The target was a DUF2513 domain-containing protein from Bacteroidota.

Target sequence: MKRDIDLVRKILLEIEKKEDPTGWLIPEIEGYSEDEIIYHIKVLAEADFLDAKNLGGKGGFEWAAINLTWEGHEFLDAARNDTIWKKAKDIITGKMGTASFDVLKRLLIKTAATQLGL

Starting minibinder sequence: NMLIRMLKKRKPALVNQAVDLKNQDDAVPPGSKRAKKLDKQIAKVKKEYRKVHQAFLDAKAAAQQ

Predicted starting complex, target first:
């Protein structure tokens, strides 16, 4: 299953919206299957963007999230604005086809600074 | 609407129940009688979650028509 950067952003936003920091969830996100969402929870936990629990089962693919990490919050703050997000994605798909999350974060920060004339 | 709201609340309740059971399972020796009972309870909670999740998706689709 390929990483979907739009789904990544949406998952982080849904976890941020959670008012009770003690509650575990599997976010509901329109247009994505539950298998896709659970896979991205696993990948985001491995990248230290969120805290998650492995609930067990065959293949270990059953995952629930609880909170964003500090690093997850910093990524989301850079990715929150739709205009900046779209510009950063257009640059990545136009020049490279794909990029690591670290490169994407750096590009989002640079894109935001350019919009502010910095 | 009332059905959608009920299902929406039930999903995270089942997720938290599964996490609680998994935490108990992690605290007992693997392969013990209690571990096997907890594994069955987790499987039942996961099965109920999948049923509720499908019902939630069906109710949302019906509400949009």
């Amino acid at each position: 299953m390929k990483r979907d950067i739009d789904l990544v952003r949406k998952i982080l936003l849904e976890i941020e919206k959670k008012e009770d920091p003690t509650g575990w969830l599997i976010p509901e996100i329109e247009g994505y299957s539950e298998d896709e969402i659970i896979y991205h929870i696993k990948v985001l936990a491995e990248a230290d963007f969120l805290d998650a629990k492995n609930l067990g089962g065959k293949g270990g693919f059953e995952w629930a999230a609880i909170n964003l990490t500090w690093e997850g919050h910093e990524f989301l703050d850079a990715a929150r604005n739709d205009t900046i997000w779209k510009k950063a994605k257009d640059i990545i798909t136009g020049k490279m086809g794909t990029a690591s999350f670290d490169v994407l974060k750096r590009l989002l920060i640079k894109t935001a600074a350019t919009q502010l004339g910095l | 609407n009332m059905l959608i709201r009920m299902l929406k609340k039930r999903k995270p309740a089942l997720v938290n129940q599964a996490v609680d059971l998994k935490n108990q399972d992690d605290a007992v020796p693997p392969g013990s009688k209690r571990a096997k009972k907890l594994d069955k309870q987790i499987a039942k909670v996961k099965k109920e979650y999948r049923k509720v999740h499908q019902a939630f998706l069906d109710a949302k689709a019906a509400a949009q028509q």

All structures and binding outcomes described here were predicted by computation, and none was measured.

Round 1 swapped H to R at position 53, in the binder's second helix, and predicted affinity stayed about level. H53 had hydrogen-bonded to target E34 and rested against it. Arginine kept that packing and formed salt bridges with target E28 and E34, but binder Y49 lost its hold on E34 and binder K60 its salt bridge to target E30. These gains and losses may have cancelled, and the starting design remained the incumbent.

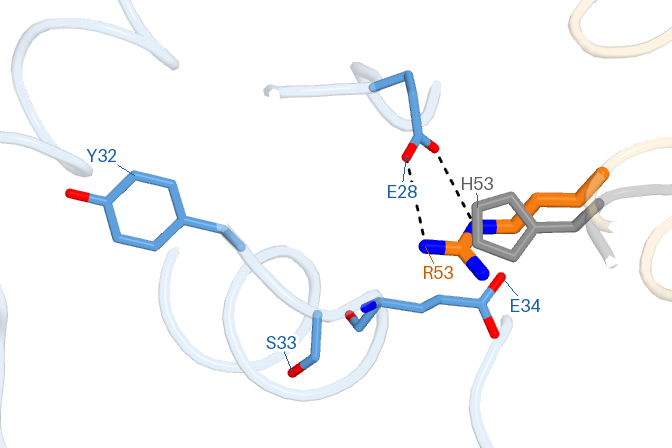
H to R at position 53 near target E28 and E34, with the old side chain in gray, the new one in orange and target residues in blue. These views use one predicted model apiece and draw its polar contacts as dashes; only those that persist from model to model count as bonds in the text.

In round 2, K to R at position 22, in the first helix, was neither a gain nor a loss in predicted binding. Both long, positive side chains lay against target K53 and L55, so the contact seemed indifferent to the group at the tip. K22 was retained.

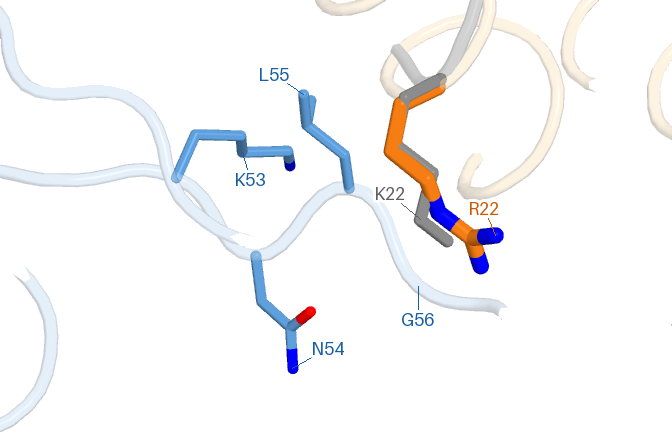
K to R at position 22, with target K53, N54, L55 and G56.

When the binder took on N to F at position 16 in round 3, its modelled engagement with the target was severely impaired. N16, in the first helix, had nestled against target G23 and W24 and hydrogen-bonded to the W24 backbone. With phenylalanine the binder adopted a different pose, placing the ring against target D77, A78, I109 and A112. A bulky side chain unable to make that backbone bond probably did not suit the original site. The swap was discarded.

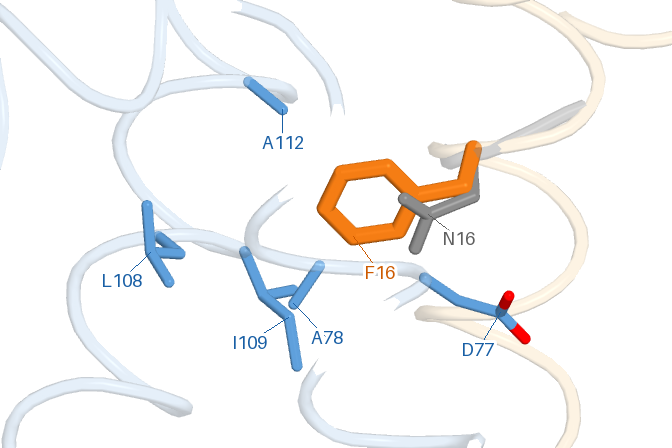
N to F at position 16, with the old binder laid onto the new pose near target D77, A78, I109 and A112.

The form with N to K at position 23, tested in round 4, was predicted to perform on a par with the incumbent. Asparagine's hydrogen bond to target K53 disappeared, and lysine only brushed target W24 and K53. That bond from the first helix apparently contributed little, and N23 stayed.

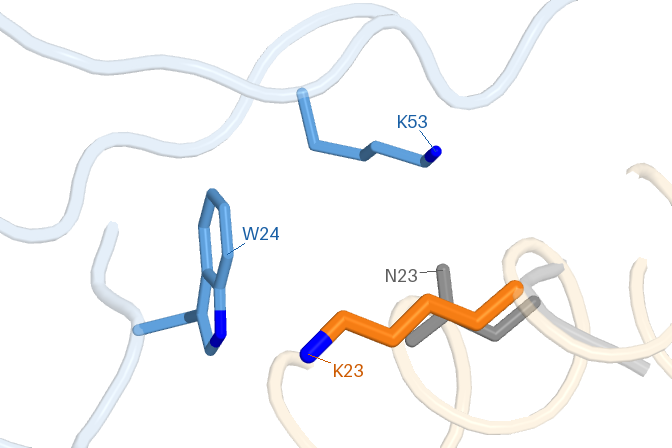
N to K at position 23, with target W24 and K53.

In round 5, V to M at position 15 was predicted to make a poorer binder than the incumbent. V15, in the first helix, had sat against target W24, L25 and I26. Methionine gave up L25 and reached target F61 and A64. Binder K22, K46 and H53 picked up contacts, but binder N16 lost its packing with W24 and binder Y49 came away from target E34. The longer side chain may have unsettled its neighbours' fit, and valine was kept.

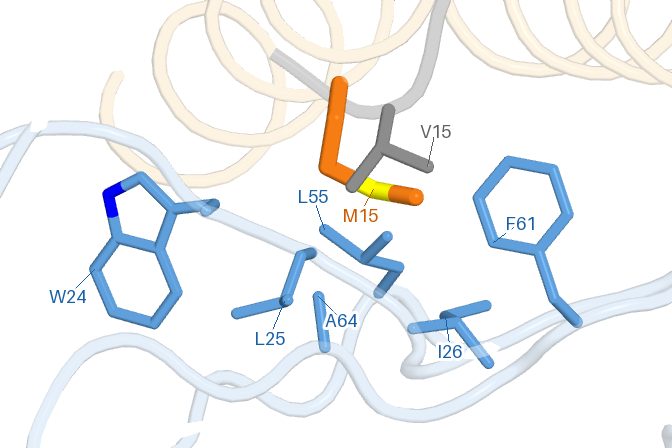
V to M at position 15, with target W24, L25, I26, F61 and A64.

With Y to N at position 49 in round 6, predicted affinity decreased. This second-helix tyrosine had both hydrogen-bonded to target E34 and leaned on it, whereas asparagine made only the hydrogen bond. Binder K11 and H53 gained packing with target E28, but apparently not enough to offset the shorter side chain. The swap was dropped.

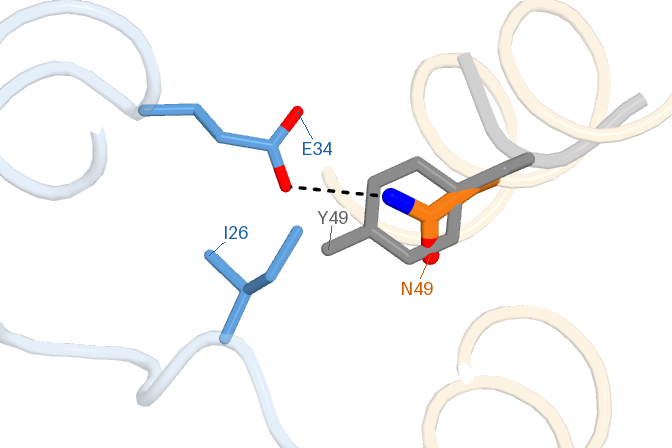
Y to N at position 49, with target I26 and E34.

In terms of modelled binding, round 7's V to A at position 19 was a step backward. Valine, in the first helix, had spanned target W24 and L55. Alanine reached only W24, and binder V15 also lost contact with target L25. The smaller side chain probably left this hydrophobic patch underfilled, so V19 remained.

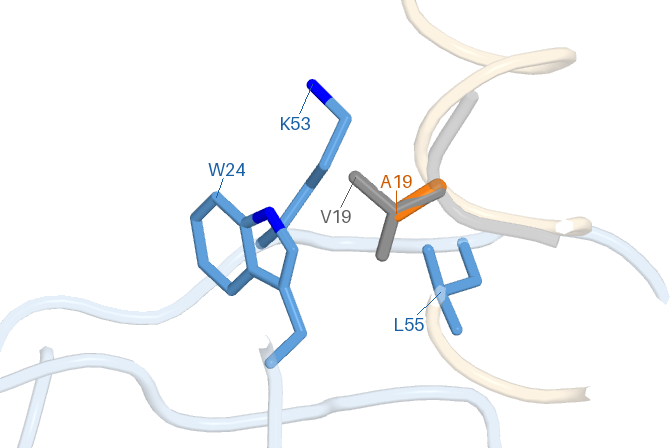
V to A at position 19, with target W24, K53 and L55.

Round 8 introduced Y to W at position 49, and the binder's predicted engagement was impaired. Tryptophan lay against target I26 and E34 but lacked tyrosine's hydrogen bond to E34. Together with round 6, this suggested that the position needed both packing and a polar interaction with the glutamate. The incumbent stood.

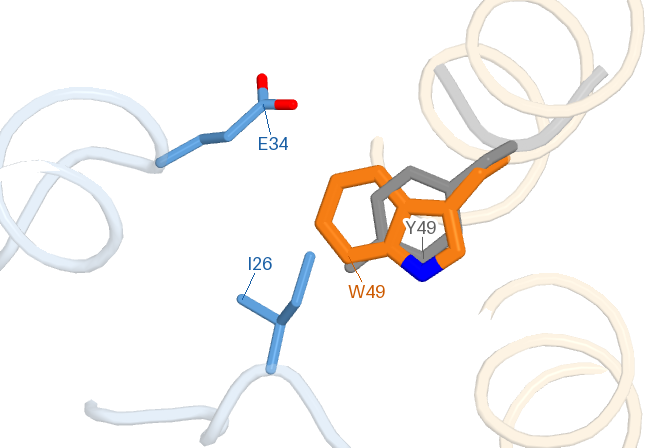
Y to W at position 49, with target I26 and E34.

In round 9, the form with P to D at position 12 performed better than the incumbent in the predictions. Both residues merely grazed target W24, so direct contacts did not explain the gain. Proline lacks the backbone NH used in helical hydrogen bonding, and replacing it may have let the first helix settle more favorably. The D12 design became the incumbent.

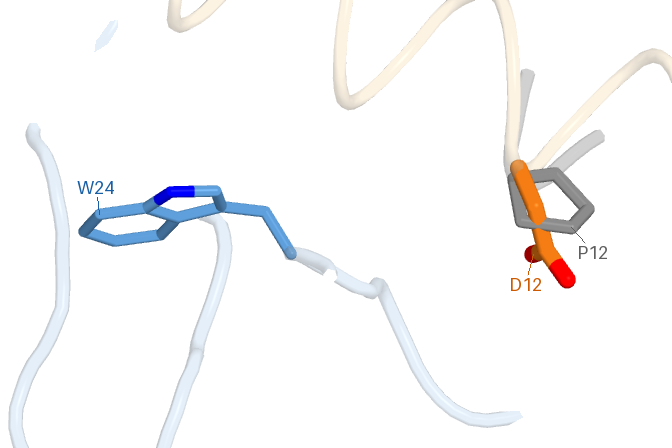
P to D at position 12, with target W24.

Round 10's swap, K to R at position 60, was predicted to leave binding essentially unchanged. In the new incumbent, this second-helix lysine only skimmed target E30. Arginine formed a salt bridge with target E28, and binder Q64 gained a hydrogen bond to E30, while binder V19 lost contact with target K53. The added polar contacts brought no net benefit, and K60 was kept.

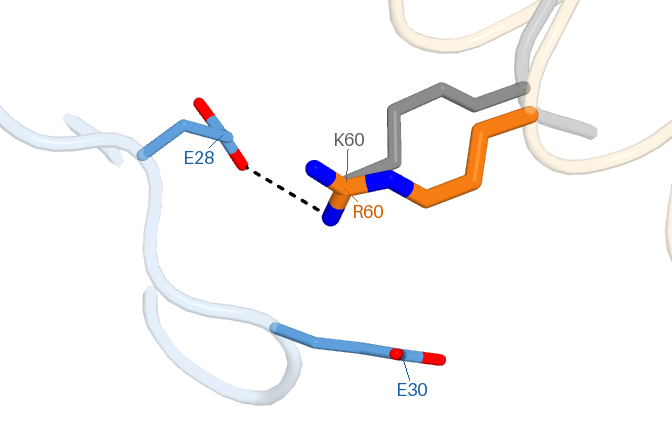
K to R at position 60, with target E28 and E30.

With D to S at position 12 in round 11, computed affinity held steady. Serine, like aspartate, had only marginal contact with target W24, and binder V19 again slipped off target K53. The tie suggested that the gain in round 9 came from removing proline more than from adding negative charge. D12 stayed in place.

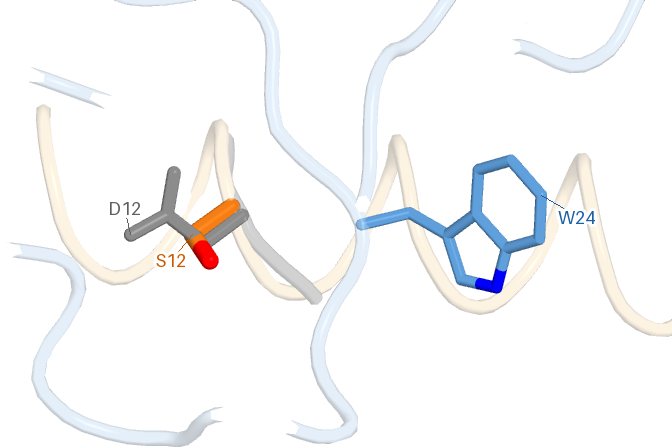
D to S at position 12, with target W24.

In round 12, N to R at position 16 was a large step backward in predicted binding. The packing against target G23 and W24 and the bond to the W24 backbone vanished, and arginine found no lasting partner on the target. As in round 3, a large side chain seemed unable to replace a compact amide so close to the target's main chain. N16 was retained.

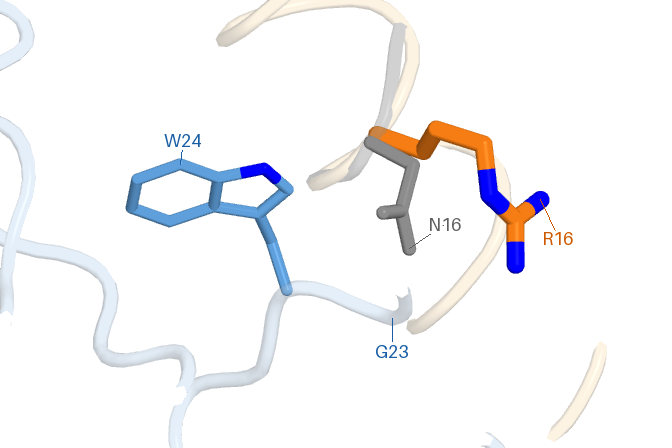
N to R at position 16, with target G23 and W24.

When the binder took on R to T at position 50 in round 13, its modelled engagement was preserved. Arginine, in the second helix, had only glanced off target K58 and G59, and threonine was similarly distant from target G60. There was apparently little to lose here in this incumbent, which went forward unaltered.

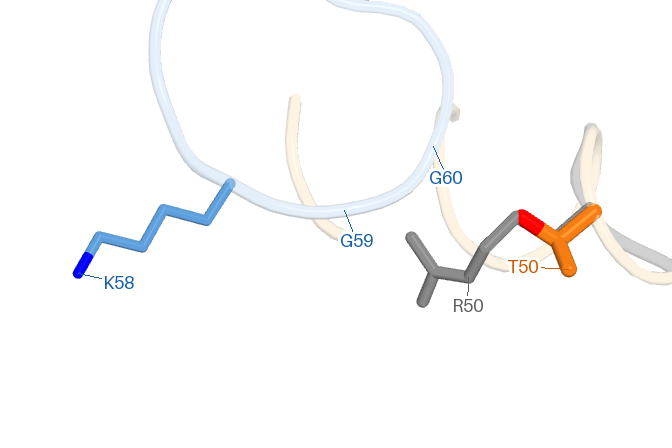
R to T at position 50, with target K58, G59 and G60.

The form with Y to R at position 49, from round 14, was predicted to outperform the incumbent. Tyrosine had hydrogen-bonded to target E34 and pressed against E34 and F61. Arginine formed salt bridges with target E34 and E62 while lying against target I26. Binder A43 and K46 also gained contacts with the target loop at K58 and G59, although binder V15 and A18 lost target F61 and binder N16 lost target G23. A long side chain that could pack along its stem and offer positive charge at its tip plausibly suited this acidic site. The design with D12 and R49 became the incumbent.

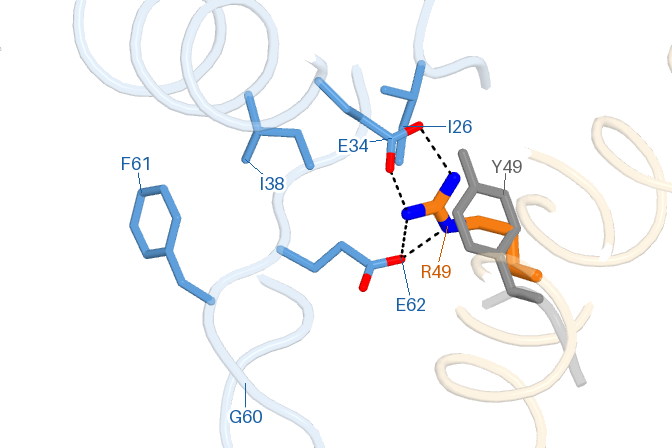
Y to R at position 49, with target I26, E34, F61 and E62.

In round 15, N to I at position 23 was predicted to make the binder neither stronger nor weaker. Isoleucine could not hydrogen-bond to target K53 and hardly reached it. As in round 4, that bond appeared dispensable, and the swap was not adopted.

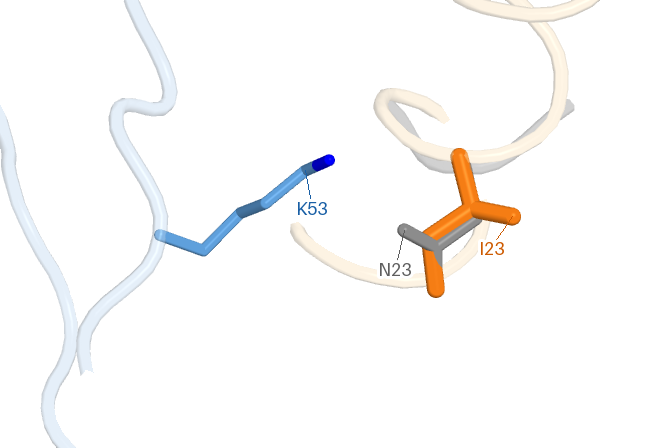
N to I at position 23, with target K53.

With R to H at position 49 in round 16, predicted affinity fell. Histidine touched target F61 but lost the salt bridges to target E34 and E62 and the packing with I26. Binder K8 lost packing with target E28, and binder A43 and K46 let go of target K58. Shorter and mostly neutral, histidine probably could not link the glutamates, so R49 remained.

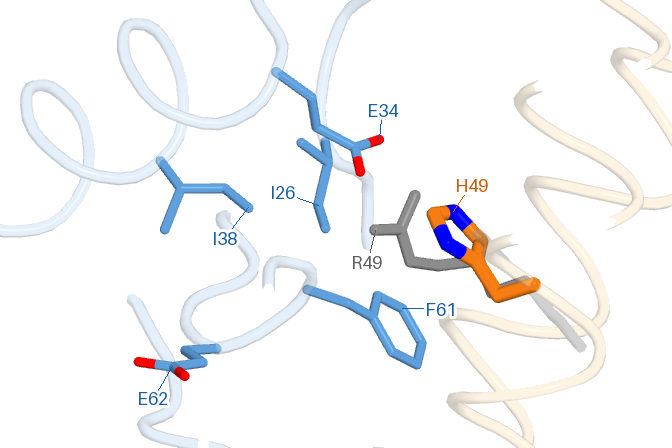
R to H at position 49, with target I26, E34, F61 and E62.

Round 17's K to L at position 46 was a setback for modelled binding. From the second helix, lysine had hydrogen-bonded to the backbone of target L55, K58 and G60 and lain against G59 and E62. Leucine offered only packing, with L55 and E62. Binder R50 also lost a bond to the G59 backbone, while binder A43 and K8 lost packing with target K58 and E28, respectively. This glycine-rich loop appeared to need a donor for its backbone carbonyls, and K46 was kept.

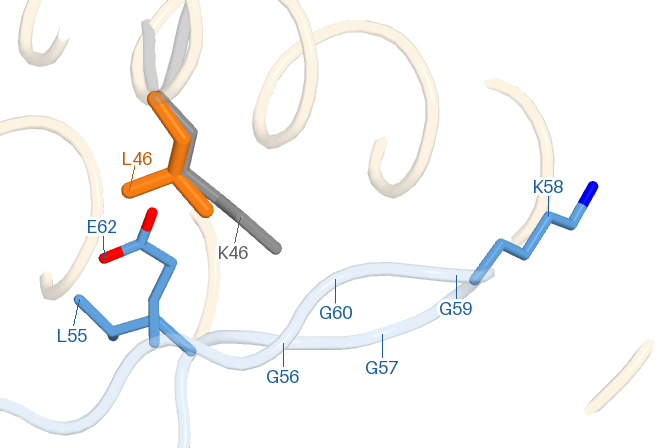
K to L at position 46, with the target loop from L55 to G60 and with E62.

When the binder took on T in place of K at position 11 in round 18, its predicted engagement weakened. This first-helix lysine had rested on target E28 and formed a salt bridge with it, while threonine made no consistent contact. Binder K8 lost its own bridge to E28, and binder A43 left target K58. Binder H53 gained a hydrogen bond to E28, and binder D12 was no longer close to that like charge, but the lost charge pairing probably mattered more. K11 stayed.

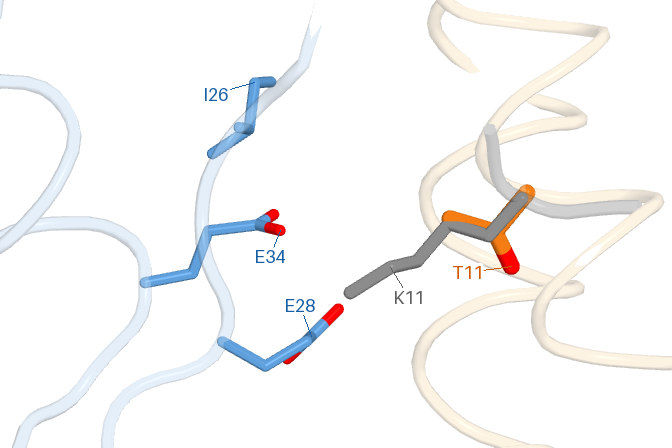
K to T at position 11, with target I26, E28 and E34.

In round 19, the form with N to Y at position 23 was predicted to match the incumbent. Tyrosine traded the hydrogen bond to target K53 for packing against target W24 and K53, and binder K60 gained a salt bridge to target E30. Position 23 thus tolerated charged, aliphatic and aromatic replacements without benefiting from any, and N23 was retained.

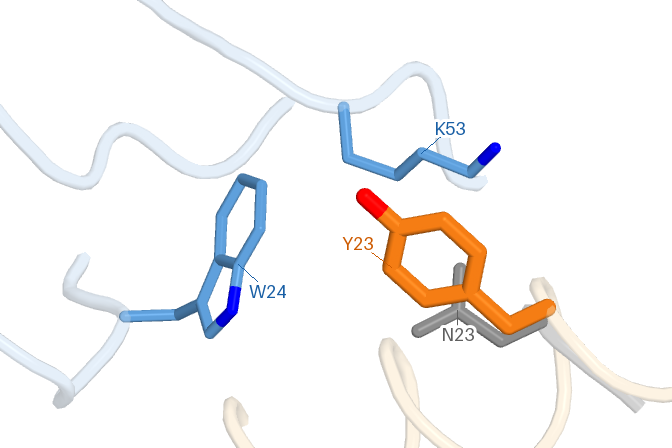
N to Y at position 23, with target W24 and K53.

The best design overall was the one from round 14, carrying P to D at position 12 and Y to R at position 49. It was predicted to bind far better than the starting design, and its interface was modelled with confidence.

Final sequence: NMLIRMLKKRKDALVNQAVDLKNQDDAVPPGSKRAKKLDKQIAKVKKERRKVHQAFLDAKAAAQQ

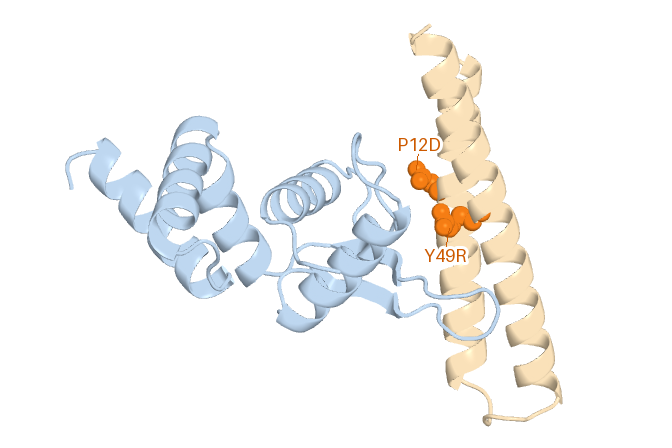
The whole final complex, with the target in pale blue, the binder in pale orange and the side chains that differ from the start as orange spheres.

For this target, the predictions favored a first helix that fitted closely against target W24, L25, I26 and L55. Valine served at binder positions 15 and 19, where lengthening the former or shortening the latter cost predicted affinity. Asparagine at position 16, bonded to the target W24 backbone, was the most sensitive residue tested. Aspartate or serine was preferable to proline at position 12.

Around that patch, the predictions favored long, positive side chains: binder K11 for target E28, binder R49 for target E34 and E62, and binder K46 for the backbone of the target's glycine-rich loop. Binder positions 22, 23, 50, 53 and 60 tolerated the swaps tried, and new salt bridges from 53 or 60 brought no net gain. The changes they disfavored were large side chains at position 16, a poorer hydrophobic fit at 15 or 19, and loss of reach and positive charge at 11, 46 or 49.